# Designing a minibinder against a Clp R domain-containing protein

The target is a Clp R domain-containing protein: MFSEFSAAARAVITLAEQECRNASHYYLGTEHLLLAMSIAPPADISEYFDQAGLKPWEVKRALREVMEPPSGHPWEGIIVTPRAQRVFSLAAAAKRSASVQPLDLLQAIIADGDGVAARVLKRLRESPLTRL

The starting minibinder: DEEEEKHEDKGYKFFRNFIKEKSKNDSDSKEEAINFLKSQVKKAKKKAKKHKNDKIAKKIYKEWLEFAIDFFNSIGTPSSEKVKKEFKKDLKEI

Computed backbone of the complex, before any changes:
């Protein structure tokens, strides 16, 4: 699946997996992908955030307010959610470069339009000042 | 009967595009997708069965079954029909 992903996009996915472990979540959802982008934004993601008037810490805080608590069972590896799988597939189908870039993943989250990450992005773009 | 109005269109289009990108009009690509979905459903089932009080594990397992069934409705091969029947039975037991 990820052989067509750029090094930067793979780094986002790797960090998202690490954040699943840090949160004691056995599942990788769109919220973990967006969280990884907020923690260590690649250049195309930083540019998107700047143009959208979003600061990475605002995105990170909003995600952590709505993410589920720890799972409460031992680490046994990660399962991908169906929504995250849809995002990977959409990003691969919509890529405009030879490889999937981090922005392709972000645009796929937006195009899918549902799930935790899409709802957080929609909330922040509609009412950024209410986060204060 | 093979397509639900909105949900099937979105899921089928995304996954169909994924299959088309990997291998154009190739029956081996359909079998790869079937095996991939079986693997994802198996992983989600293990989590849900091992952690019966975890509502998220049950939800993810249900969603993987639904996603796989929607895909199998769209391709209709003999191997996918057999797996679809099995998954429909599993979904009813949730």

All structures and changes in binding described here are computed, not measured.

## Helix 2 and target I79

Trial 1 makes K43->F in binder helix 2, where the lysine only grazes target I79. The variant ranks far worse than the starting design, our reference. F43 lies against I79, but the binder shifts and its K47 loses that residue. The ring may be displacing a useful neighbor.

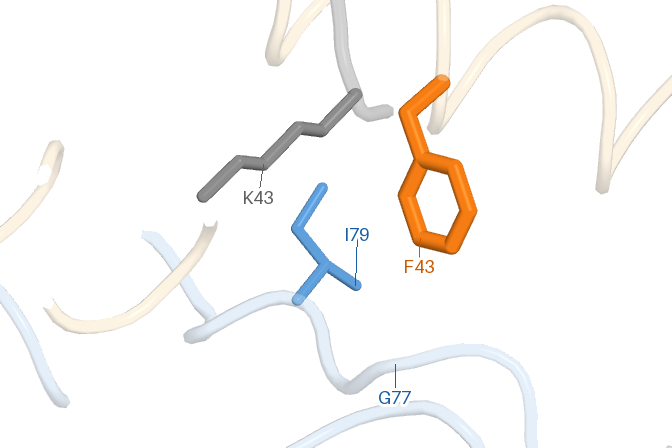
K43->F near target G77 and I79, with the old side chain gray, the new one orange and target residues blue. These views use one predicted model apiece and draw its polar contacts as dashes; the discussion ignores those that don't recur across predictions.

Trial 2 combines Q40->L/K43->M, Q40 having no stable target contact. Predicted affinity falls steeply. M43 meets target I79 and L40 brushes it, but binder H51 loses its hydrogen bond to target H73. Added hydrophobic contact here apparently fails to offset the altered pose.

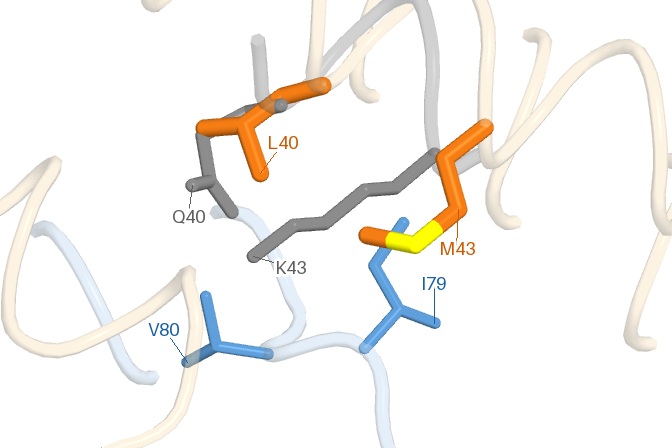
Q40->L/K43->M near target I79 and V80.

Trial 3, K47->V, replaces a lysine that touches target Y26 and I79 and forms a salt bridge with target E76. The ranking is essentially unchanged, and the reference stays. Valine keeps only Y26. The salt bridge may be dispensable because binder K50 also pairs with E76.

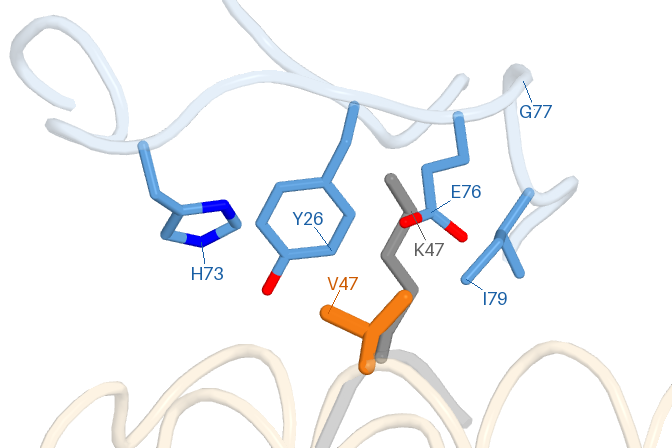
K47->V with target Y26, E76 and I79.

## Helix 3, from target Y26 to P82

Trial 4 is W64->Y. The tryptophan hydrogen-bonds to the backbone of target V80 and rests on T81, P82 and Q85. The calculation disfavors the mutation. Tyrosine keeps the hydrogen bond and gains target I79 and V80 as packing partners, but loses Q85. The larger indole probably fits this surface better.

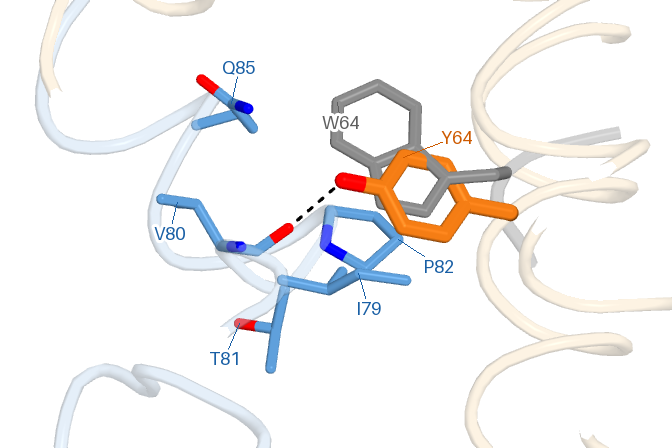
W64->Y with target V80, T81, P82 and Q85.

Trial 5, E63->K, reverses a charge beside target P82. The variant is far inferior by the score. No reliable complex emerges, so contacts cannot explain the result. Repulsion from nearby target R86 is one possibility.

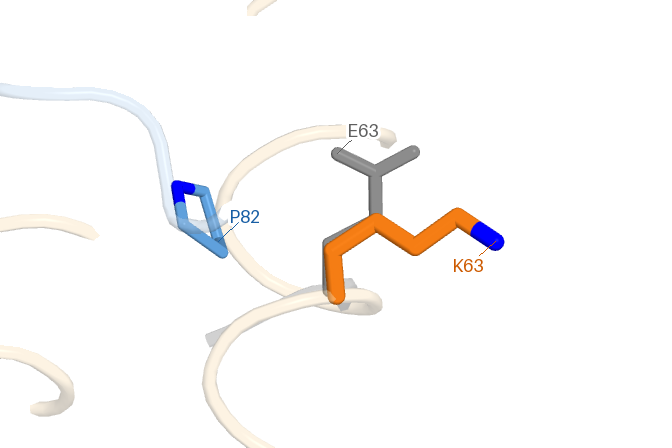
E63->K beside target P82.

In trial 6, A57->L enlarges a residue that sits against target Y26 and hydrogen-bonds to it through the backbone. This is expected to reduce affinity sharply. Leucine touches target Y26 and Y27, but the hydrogen bond disappears, and binder K47 and D54 both lose Y26. The alanine's small size probably lets its neighbors close around that ring.

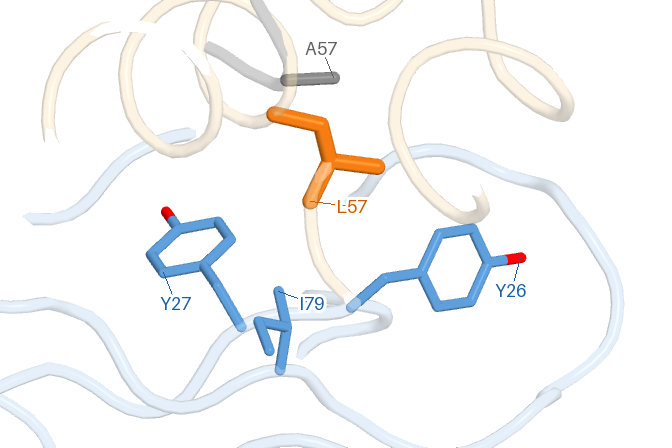
A57->L with target Y26 and Y27.

Trial 7 makes I60->Y, where isoleucine lies against target Y27 and T81. The design ranks much worse. Tyrosine keeps both partners, yet the pose moves and binder H51 loses its hydrogen bond to target H73. The site seems sensitive to side-chain shape.

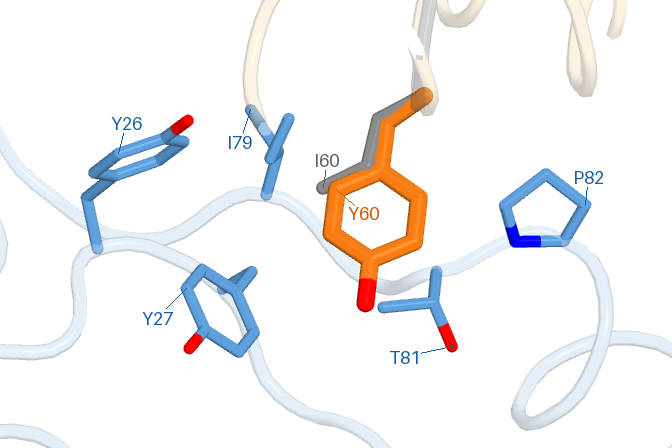
I60->Y with target Y27 and T81.

## Helix 1 and mutations paired with it

Trial 8, F15->L, changes a helix 1 residue in faint contact with target S89. Predicted affinity falls. Leucine meets target F2 and F88, and helix 1 picks up target M1 and F5, while binder H51 loses its hydrogen bond to H73. F15 may help position the helix despite its slight contact.

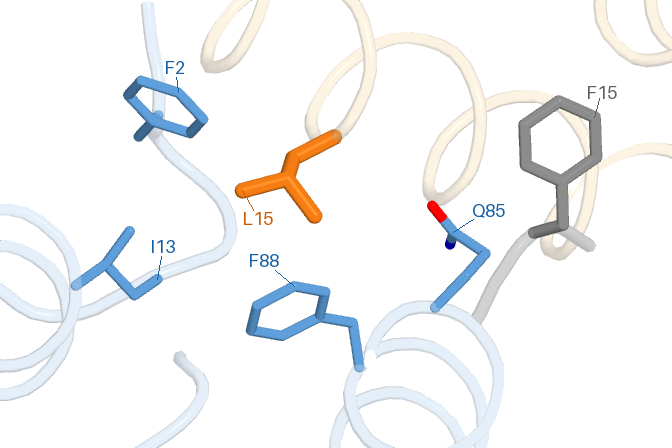
F15->L near target F2 and F88, with the old binder overlaid on the new pose.

Trial 9 pairs F15->I/K43->M, at positions that skim target S89 and I79, respectively. The pair is inferior by the score. I15 reaches target V80 and F88, and M43 meets I79 as binder K47 loses it. New contacts in a shifted pose again bring no predicted gain, though the two effects cannot be separated.

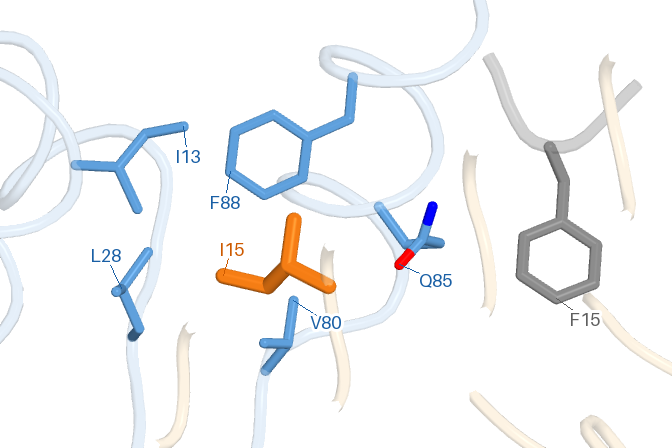
F15->I near target V80 and F88, with the old binder overlaid on the new pose.

Trial 10 is F15->V/D54->T. Beyond the light F15 contact with target S89, it alters a loop aspartate that hydrogen-bonds to target Y26 and H73. The calculation strongly disfavors it. V15 finds target F5 and F88, T54 holds no lasting contact, and binder K47 loses its salt bridge with E76. Losing the loop's hydrogen bonds plausibly contributes.

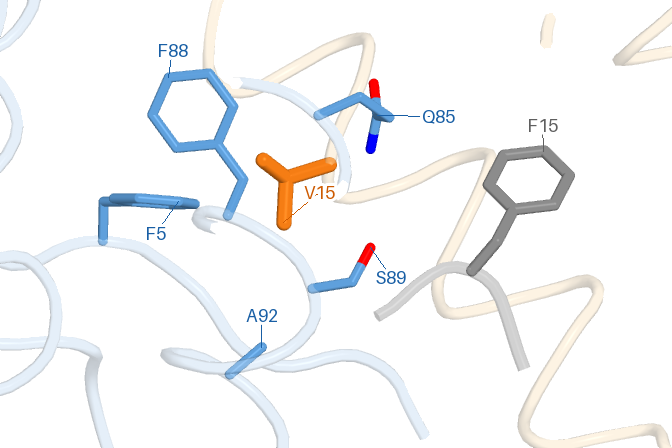
F15->V near target F5 and F88, with the old binder overlaid on the new pose.

Trial 11 reverses charges near target I79 and P82 with K43->E/E63->K. It ranks far worse, and the binder cannot be placed with confidence. E63->K alone behaves the same way, so we learn little about E43.

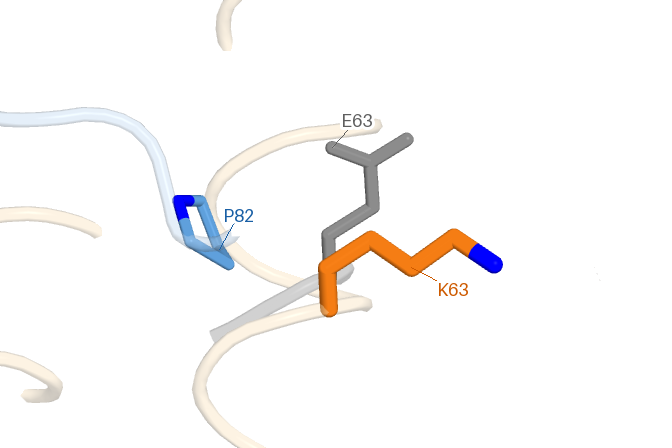
E63->K next to target P82.

Trial 12 makes E21->D/E63->V. E21 forms a salt bridge with target K95 but lies near the like-charged target E4, while E63 touches P82. The pair is expected to reduce affinity. Valine retains P82, whereas D21 has no persistent partner, perhaps because it is too short. Either mutation could be responsible.

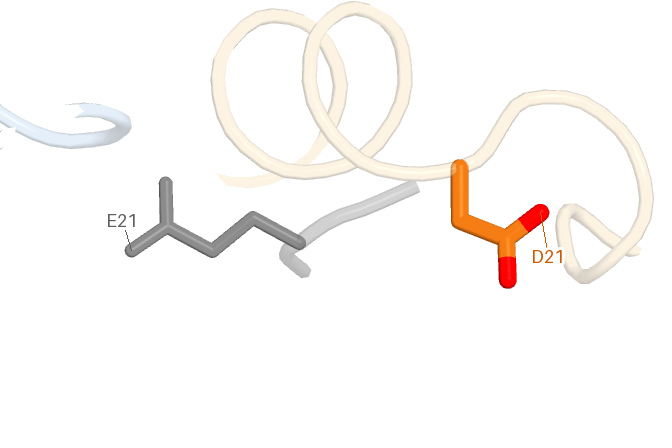
E21->D, with the old binder overlaid on the new pose and no target residue close enough to show.

## Loop position 51 and the early part of helix 1

Trial 13, H51->Y, replaces a loop histidine that hydrogen-bonds to target H73 and E76 and leans on H73. Predicted affinity rises, and this variant becomes the reference. Y51 gives up those hydrogen bonds but rests against both target Y26 and H73, while binder K47 leaves Y26. Aromatic packing apparently outweighs the lost polar contacts.

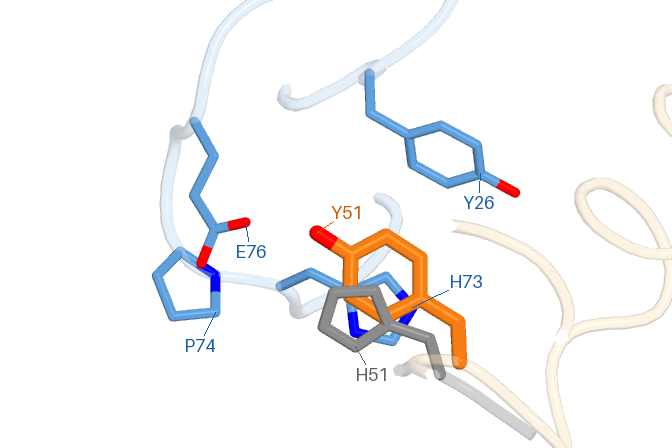
H51->Y with target Y26, H73 and E76.

Trial 14 adds K10->R/Y12->R to the Y51 design, at positions without stable target contacts. It ranks better and takes over as the reference. Neither arginine engages the target consistently, but binder F14 gains target R86 and S89, and binder N17 gains target A93. The benefit seems indirect, through the placement of helix 1, and cannot be assigned to either mutation.

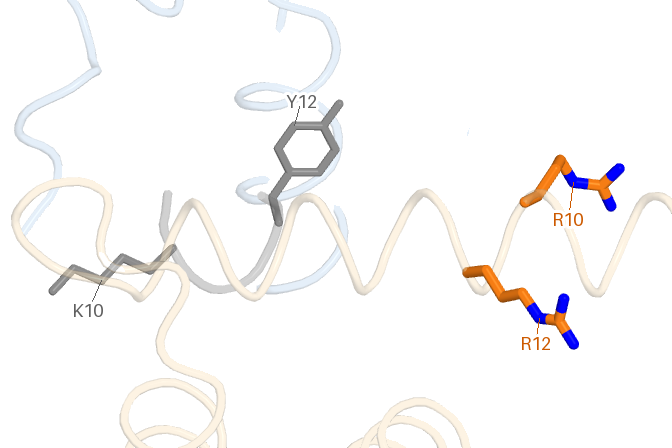
K10->R/Y12->R, with the old binder overlaid on the new pose and no target residue close enough to show.

## Helices 1 and 3 and the loop

Trial 15 is K13->G/W64->Y. K13 has no regular partner, while W64 holds the backbone of target V80 and covers T81, P82 and Q85. The result is inferior to the new reference by the score. Y64 keeps these partners and even hydrogen-bonds to Q85, but binder F14 and E21 lose contacts with target S89, and N17 leaves A93. Glycine may loosen helix 1, although W64->Y is also disfavored alone.

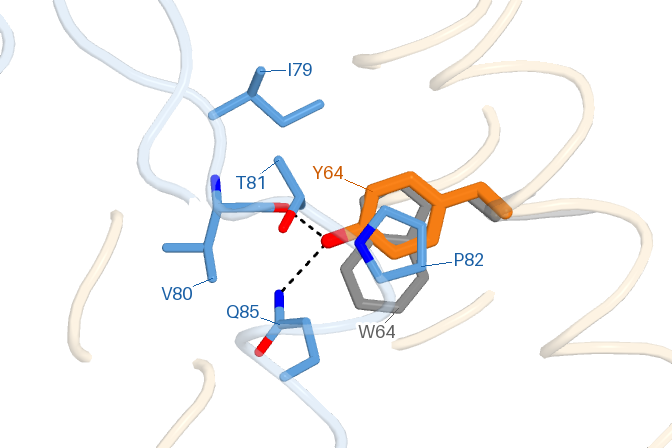
W64->Y with target V80, P82 and Q85.

Trial 16 combines D54->H/I60->L. D54 hydrogen-bonds to target Y26 and H73, and I60 now touches target Y27, I79 and T81. Predicted affinity drops markedly. H54 touches Y26 and target S71 without those hydrogen bonds, L60 loses Y27, and helix 1 gives up contacts too. Both original side chains may help seat the binder.

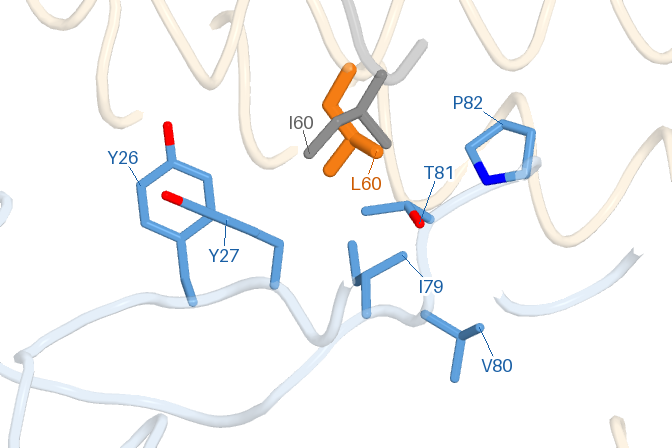
I60->L with target Y27, I79 and T81.

Trial 17 makes K22->M/E63->R, where K22 brushes target Q85 and E63 meets P82. The calculation heavily disfavors the pair and yields no trustworthy pose. This echoes E63->K and suggests that positive charge is unwelcome at 63, although K22->M is untested alone.

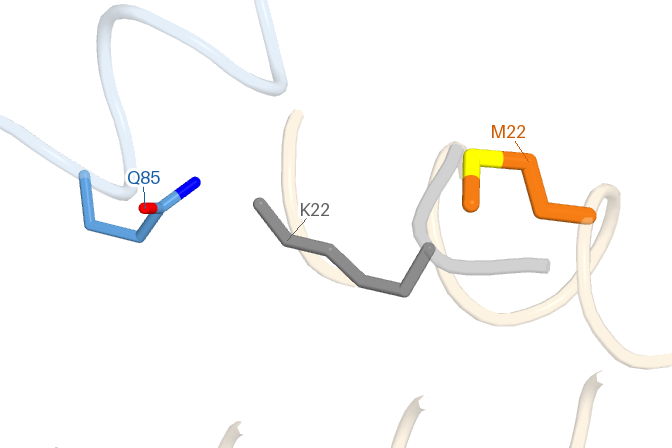
K22->M near target Q85, with the variant overlaid on the earlier design's pose.

## The complete interface

The best design comes from trial 14 and carries K10->R/Y12->R/H51->Y. It ranks better than the start, and its interface is predicted with confidence.

Its sequence: DEEEEKHEDRGRKFFRNFIKEKSKNDSDSKEEAINFLKSQVKKAKKKAKKYKNDKIAKKIYKEWLEFAIDFFNSIGTPSSEKVKKEFKKDLKEI

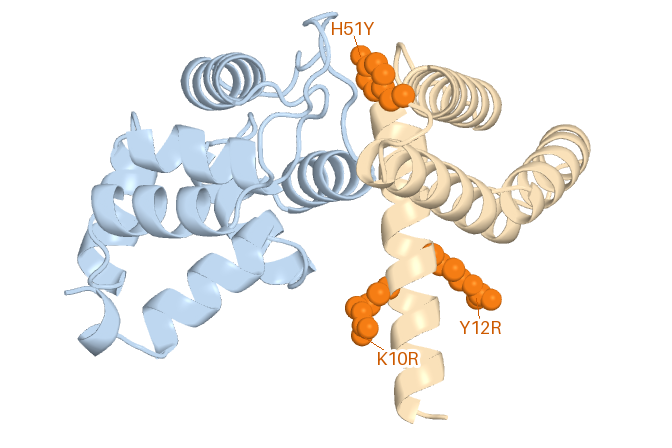
The final complex, with the target pale blue, the binder pale orange and the mutated side chains as orange spheres.

The predictions favor a close fit around target Y26, Y27 and H73: aromatic tyrosine at binder position 51, hydrogen-bonding aspartate at 54, small alanine at 57 and isoleucine at 60. Over target V80 to Q85, they prefer tryptophan at 64 and glutamate at 63. Binder K47 and K50 pair with target E76, though valine is tolerated at 47.

In helix 1, binder F14, N17 and E21 cover the target helix from R86 to A93, an arrangement favored with arginines at 10 and 12 together. The calculations argue against positive charge at 63, added bulk at 57 or 60, and aliphatic replacements for F15. Hydrophobic residues at 43 are also disfavored in every variant tried, despite their closer contact with target I79.